The starting design is a 75-residue minibinder that rests its fourth and fifth helices, and the loop between them, against a DinB superfamily protein from Bacteroidota. All structures and binding effects here are model predictions, and experiments might show something different.

Target: MSFSIIEQLMLRDLQKCIAEVNAYTSDEHLWSVPQGVLNSGGTLALHMAGNLQHFMGHILGGTDYLRDREREFNVRNLTRAEVITEMEKAIIAVKHAFTQITGTDPNALFPDTLFGPDKTVAEILHMLLTHLSYHLGQLNYHRRITTIS

Starting design: GFISDVVDDLAEVETQEEFLEILADFKEEEGDIDELIENVKKAKEKEELVHALLMHIEMRGIGHENYKKAKEILK

The two are predicted to dock like this:
């Protein structure tokens, strides 16, 4: 499996996330929590950005990023531009991580055991991609629901 | 909330079977825990059960209070 395909898909979906955040009609809509859902679009965006800056940037890429997962779920009042800035940091983290893992055996163990000690680099990369796409879908629907007048 | 109650209950159990019974009771309410159940079935030790829970919390965008509680079980 080529890492370049996974990288292209992660970057594609991060760009789509940025487009979705930019498409909200107000900063206030970004933070609304409709009945029946757990997270606002802003929370989803911050969570995706923190997740990738941590697992791609820090764990694989060796950056000094210190994840504040609590902030991902508790911050409620950033502007769309501030959220987009955080997602742009995630793009940088993903690109950096893939430069650092060039030539790594995809079957090597992922160098963090939070999700279990037997996960390979390939497994975690696919899980992170599917996680990003899952939340992008939630973000798209949140935007559609909250921007209807 | 629901997941907080599940995490609290899971902190008190030691076996795969106890874990699965708790999850089965909540499956109808949460709906999307089939992957968590399958990972729990593969677990051989309590630590693997907790890792499966942490993966579920992270991948479903569940809030940080439950993530923190689950990590404490590993200590």
């Amino acid at each position: 499996m080529s890492f370049s395909i996974i990288e292209q898909l992660m970057l594609r979906d991060l760009q789509k996330c940025i487009a979705e955040v930019n498409a909200y009609t107000s900063d206030e809509h970004l933070w609304s929590v409709p009945q029946g859902v757990l997270n606002s679009g802003g929370t989803l965006a911050l969570h995706m950005a923190g997740n990738l800056q941590h697992f791609m940037g820090h764990i694989l890429g060796g950056t000094d990023y210190l994840r504040d997962r609590e902030r991902e779920f508790n911050v409620r009042n950033l502007t769309r531009a501030e959220v987009i800035t955080e997602m742009e940091k995630a793009i940088i983290a993903v690109k950096h991580a893939f430069t650092q893992i060039t030539g790594t055996d995809p079957n090597a163990l992922f160098p963090d055991t939070l999700f279990g000690p037997d996960k390979t680099v390939a497994e975690i990369l696919h899980m992170l991609l599917t996680h990003l796409s899952y939340h992008l879908g939630q973000l798209n629907y949140h935007r559609r629901i909250t921007t209807i007048s | 909330g629901f997941i907080s109650d599940v995490v609290d209950d899971l902190a008190e159990v030691e076996t795969q079977e106890e874990f699965l019974e708790i999850l089965a009771d909540f499956k109808e309410e949460e709906g999307d825990i089939d992957e968590l159940i399958e990972n729990v079935k593969k677990a051989k030790e309590k630590e693997e059960l907790v890792h499966a829970l942490l993966m579920h919390i992270e991948m479903r965008g569940i809030g940080h209070e439950n993530y923190k509680k689950a990590k404490e079980i590993l200590k």

Binder Glu58 forms salt bridges with target Arg67 and Arg69, hydrogen bonds to target Asn51, and bonds through its backbone to target His47 and His131. Binder His51 and Met55 cover a largely hydrophobic patch around target Leu114, Phe115 and Met127, while the fifth helix lies against target Arg69, Glu70 and Leu114. Each round mutates the best binder so far, called the template.

In round 1, His64Gln leaves computed binding about the same. Glutamine keeps histidine's packing against target Arg69 and Glu70 and adds a hydrogen bond to that arginine, but binder Tyr67 loses touch with target Leu114. Gain and loss may cancel, and the template stays.

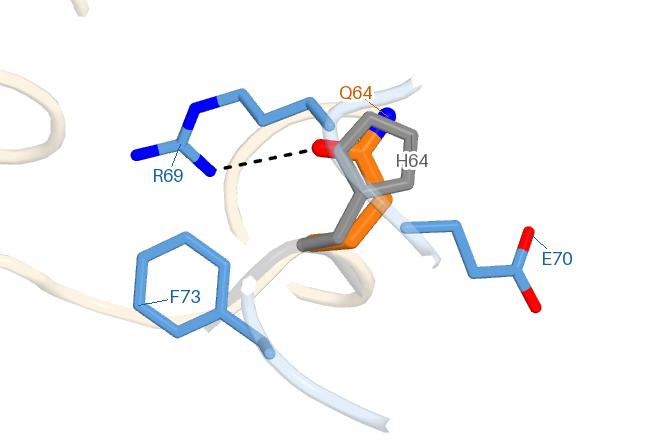
His64Gln beside target Arg69, Glu70 and Phe73, with the old side chain gray, the new one orange and target residues blue. The close-ups each come from a single predicted structure, whose polar contacts are dashed; the description keeps to bonds found in a majority of the models.

Round 2 tries Leu54Trp + Ile57Asp + Glu58Phe + Met59Asn, and predicted affinity is far lower. The variant has no reliable placement, so its contacts are unknown. Phenylalanine cannot replace glutamate's salt bridges, which is one plausible cause among these changes.

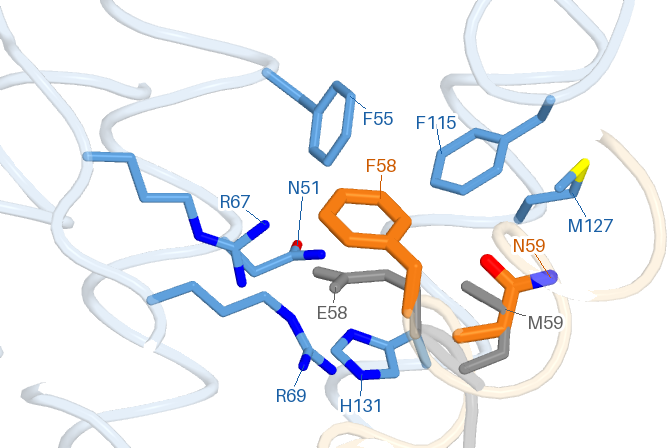
Glu58Phe and Met59Asn laid onto the template's pose, near target Arg67, Arg69 and Met127.

With Glu58Lys + Ile62Met in round 3, computed binding goes down sharply. No dependable pose emerges. Lysine would bring a positive charge to target Arg67 and Arg69, probably turning attraction into repulsion.

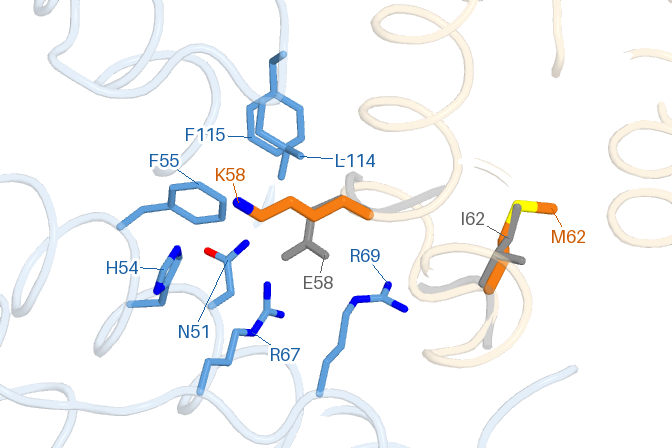
Glu58Lys and Ile62Met laid onto the template's pose, near target Asn51, Arg67 and Arg69.

Round 4, Lys71Arg, makes little difference to predicted affinity and is not kept. Both long, positive side chains lean on target Leu114, so the interface hardly changes.

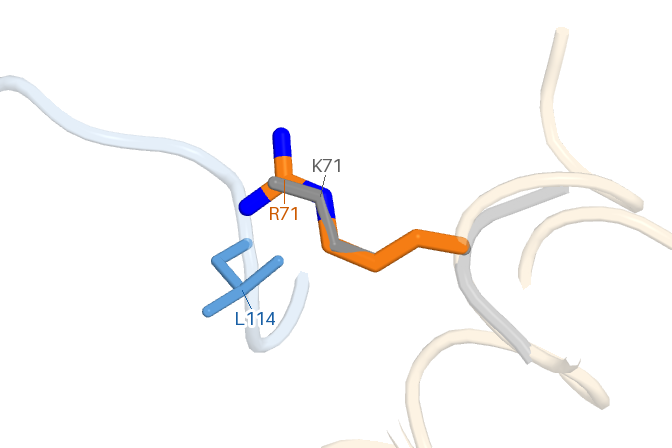
Lys71Arg beside target Leu114.

In round 5, Met55Tyr + Asn66Asp comes out ahead in the prediction and becomes the template. Tyrosine meets target Phe115 and Met127 as methionine did, and its broad ring may fit them better. Binder Leu54 now touches target Leu114, while binder Tyr67 lets go of it. Binder Asp66 has no lasting target contact, but neither mutation is tested alone.

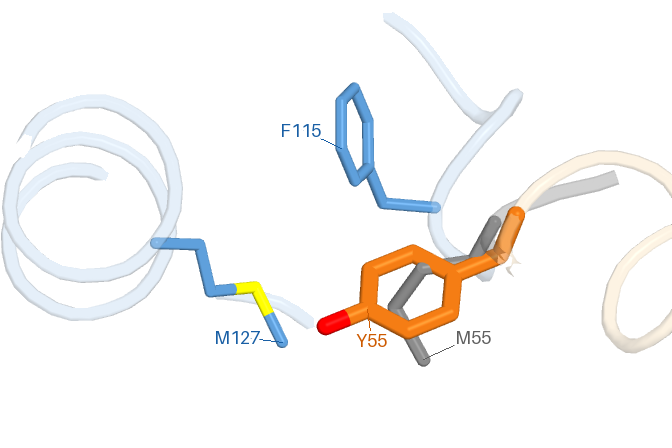
Met55Tyr beside target Phe115 and Met127.

Round 6 brings Glu58Arg + Tyr67Phe, which falls far behind in the prediction. The binder cannot be placed with confidence. Like lysine, arginine at position 58 would face the target's arginines with their own charge, a likely penalty.

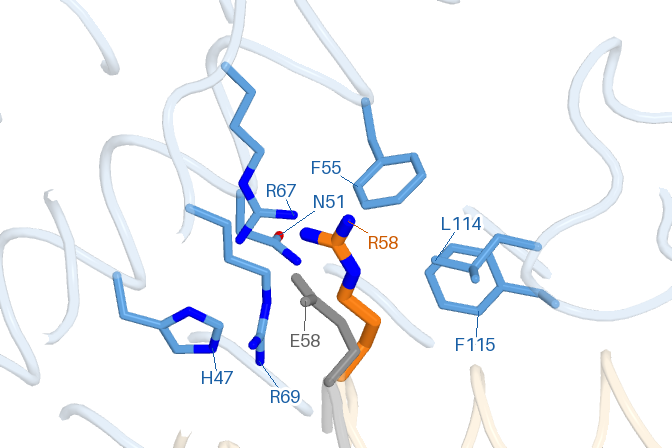
Glu58Arg laid onto the template's pose, near target Asn51, Arg67 and Arg69.

For Glu58Met + Gly63Gln in round 7, predicted affinity is much lower, and the pose is uncertain. Methionine offers length without charge, so it cannot pair with the target's arginines. Replacing glycine may also strain the binder's loop.

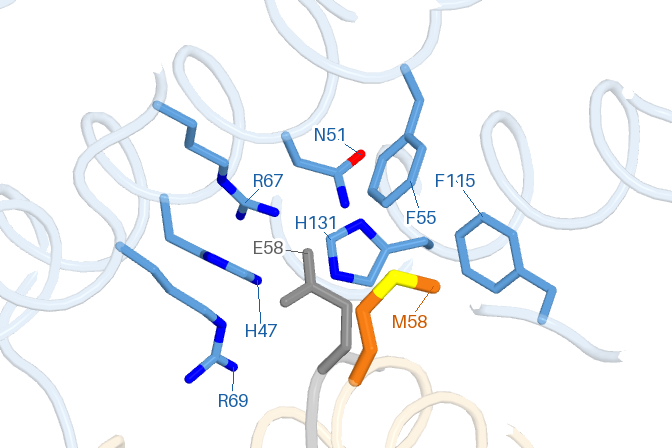
Glu58Met among target Asn51, Arg67, Arg69 and Phe115.

Round 8 combines Arg60Gln + Ile62Asp + Gly63Asp + His64Gln, and computed binding goes down steeply. Binder residue 60 now only grazes target Tyr134. Binder residue 62 trades its backbone hydrogen bond to target Arg69 for contact with target Leu38, and residue 63 still makes little contact. Binder Gln64 bonds to target Arg69, as it did harmlessly in round 1, so the changes in and beside the loop are the likelier cause.

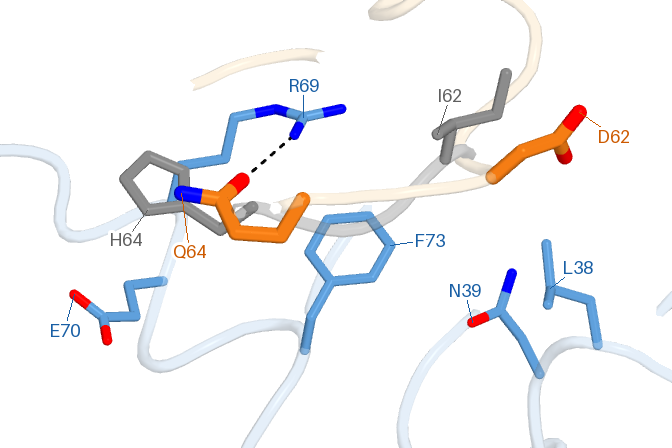
His64Gln and Ile62Asp with target Leu38, Asn39, Arg69 and Glu70.

In round 9, Leu49Met + His56Phe + His64Asp + Tyr67Phe gives higher predicted affinity and is carried forward. Aspartate keeps histidine's packing and adds a salt bridge to target Arg69, though it sits near the like charge of target Glu70. Phenylalanine stays against target Arg69 and also reaches target Leu114. Binder residues 49 and 56 make no steady contact with the target.

Nearby, binder Gly63 gains a backbone hydrogen bond to target Arg69, binder Lys68 pairs with target Glu70, and binder Leu54 meets target Phe115, while binder Met59 leaves target Met127. Better charge matching plausibly helps, although the credit belongs to the whole set.

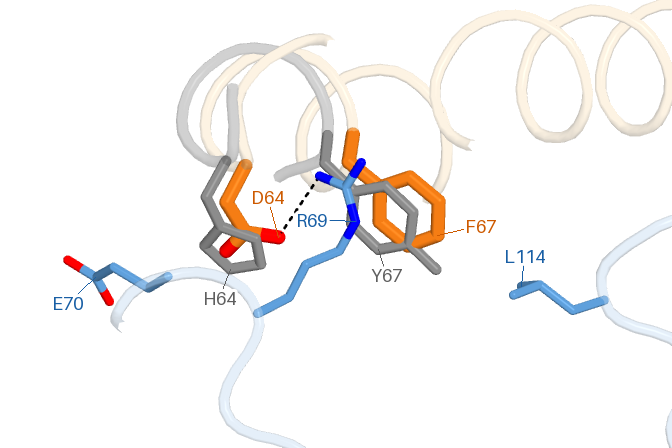
His64Asp and Tyr67Phe with target Arg69, Glu70 and Leu114.

Round 10, Ile33Val, comes out about level in the prediction. Neither side chain at this loop position engages the target, and the template is unchanged.

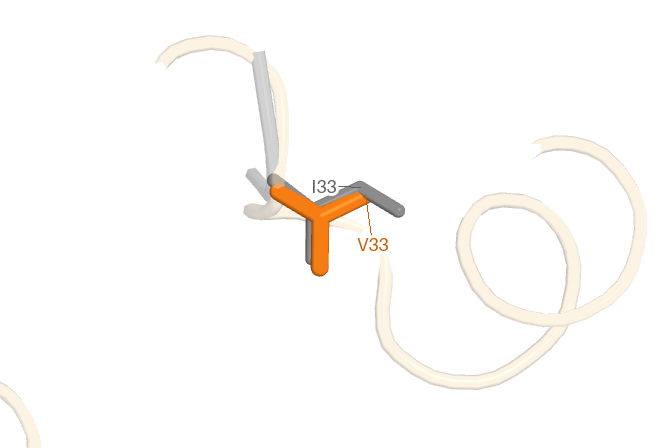
Ile33Val, with no target residue close enough to draw.

Tyr55Phe + Glu58Tyr, in round 11, sends computed binding far down, leaving no trustworthy pose. The first mutation only removes a hydroxyl. The second puts a bulky, neutral ring where a carboxylate met the target's arginines, and seems more likely to be responsible.

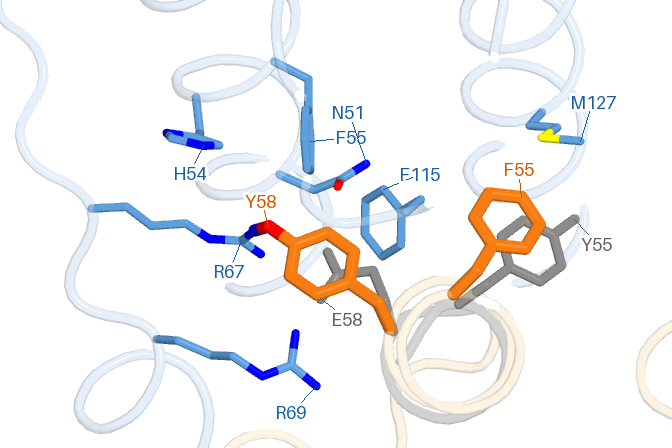
Glu58Tyr and Tyr55Phe near target Arg67, Arg69, Phe115 and Met127.

Round 12 tests Glu58Asp + Arg60His + Asp64Ser + Phe67Asn, and predicted affinity is far lower. The binder's placement is unresolved. Aspartate keeps the charge at position 58 but may be too short to reach the same partners. Serine also gives up a salt bridge to target Arg69, and asparagine removes a packing ring, so length alone cannot be blamed.

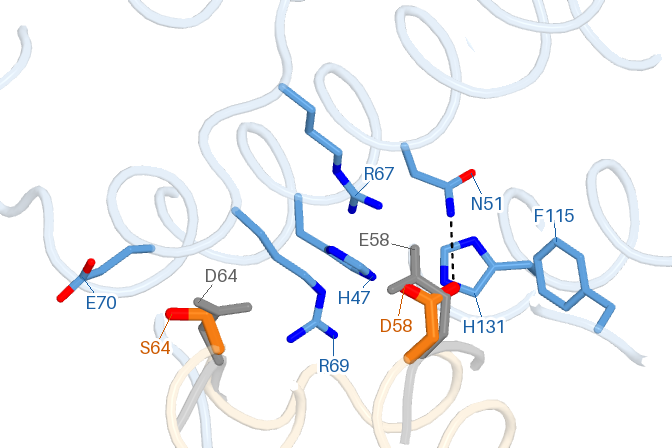
Glu58Asp and Asp64Ser near target Asn51, Arg67, Arg69 and Glu70.

With Phe2Ile in round 13, computed binding goes up, and the variant becomes the template. Phenylalanine had no stable target contact, whereas isoleucine settles against target Leu38. This lone mutation earns the credit, probably because its branched hydrophobic side chain suits that leucine, even though binder Leu54 loses its packing against target Phe115.

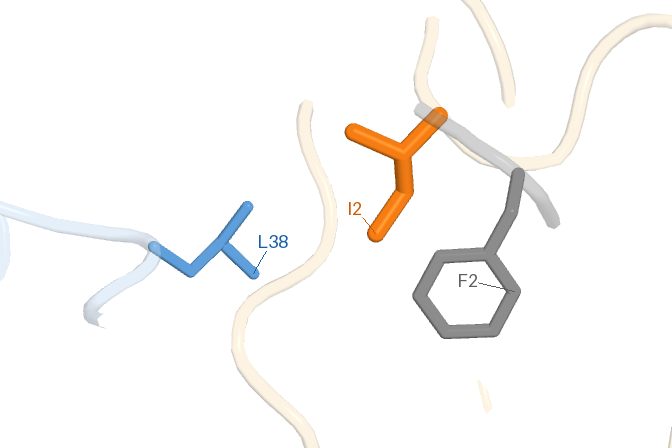
Phe2Ile beside target Leu38.

In round 14, Glu58Ile + Met59Phe + Asp64Glu + Phe67Val comes out far behind in the prediction, without a reliable pose. Isoleucine cannot supply glutamate's polar side-chain bonds. Phenylalanine may also crowd target His131, where methionine lay, and valine may fall short of target Leu114.

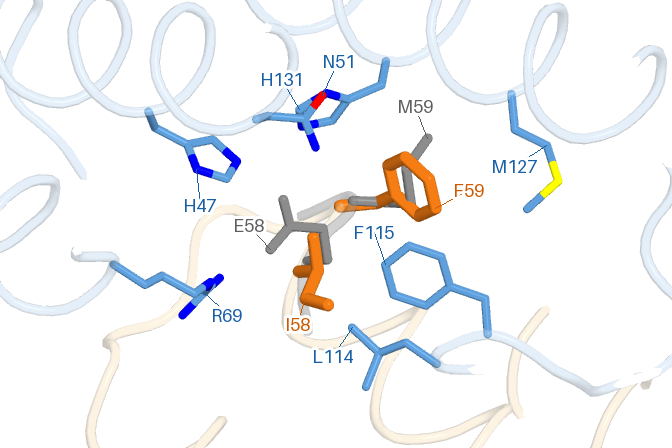
Glu58Ile and Met59Phe laid onto the template's pose, near target Asn51, Arg69 and His131.

Round 15 introduces Glu58Gln + Gly63Lys + Asp64Pro + Phe67Tyr, and predicted affinity is much lower. No convincing bound arrangement appears. Glutamine has glutamate's shape without its charge, proline removes another acid, and lysine adds a positive charge. Together they probably spoil the match to target Arg69.

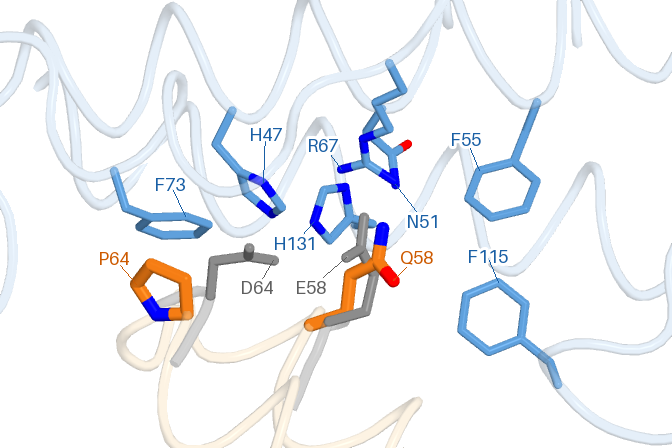
Glu58Gln and Asp64Pro near target Asn51, Arg67 and Phe73.

After Glu14Lys + Glu35Asp in round 16, computed binding is essentially unchanged. Neither position holds a contact with the target. Binder Glu58 picks up packing against target His47 with no evident benefit, and the template stays.

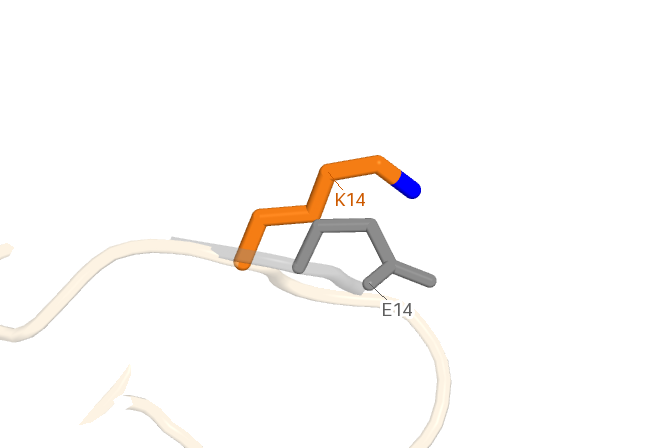
Glu14Lys, with no target residue near enough to show.

In round 17, His51Tyr + Leu54Tyr + Glu58Tyr + Phe67Thr takes computed binding far down, and the pose cannot be trusted. Besides removing the salt bridges at position 58, the set replaces the histidine that bonds to the backbone of target Thr113 and Leu114. The added rings may also overcrowd that surface.

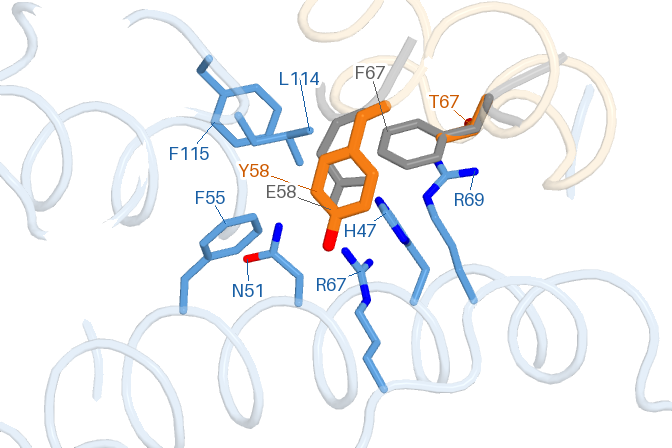
Glu58Tyr and Phe67Thr laid onto the template's pose, near target Arg67, Arg69 and Leu114.

Round 18, Glu47Lys, leaves predicted affinity about where it was and is not adopted. Neither residue makes a lasting target contact, which probably explains why reversing the charge matters so little.

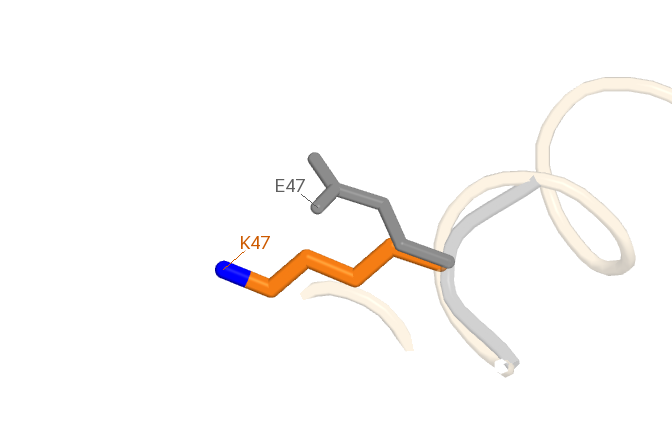
Glu47Lys, with no target residue within drawing range.

The best design is the template from round 13, which comes out far ahead of the start in the prediction and has a confidently modelled interface. It carries Phe2Ile + Leu49Met + Met55Tyr + His56Phe + His64Asp + Asn66Asp + Tyr67Phe.

Final design: GIISDVVDDLAEVETQEEFLEILADFKEEEGDIDELIENVKKAKEKEEMVHALLYFIEMRGIGDEDFKKAKEILK

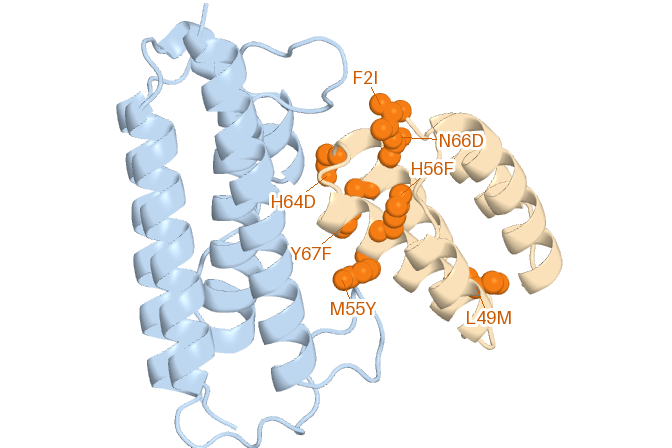
The final complex, with the target pale blue, the binder pale orange and side chains that differ from the start as orange spheres.

The predictions favor a binder that answers this target's arginines with well-placed acids. Binder Glu58 appears central, pairing with target Arg67 and Arg69 and bonding to target Asn51. Every variant that replaces it loses a reliable pose, though each also carries other mutations. Binder Asp64 and Lys68 extend the charge pairing to target Arg69 and Glu70, while the backbone of binder Gly61, Ile62 and Gly63 bonds to target Asn39 and Arg69.

Around this polar center, the favored side chains are mostly aromatic or hydrophobic: binder Tyr55 against target Phe115 and Met127, binder Phe67 against target Arg69 and Leu114, binder Met59 against target His131, and binder Ile2 against target Leu38. Binder His51 adds both packing and hydrogen bonds along the target's Leu114 loop. The predictions argue against a positive, neutral or shorter side chain at binder position 58, and against loading the neighboring loop with acids. Mutations confined to positions that stay clear of the target bring no predicted gain here.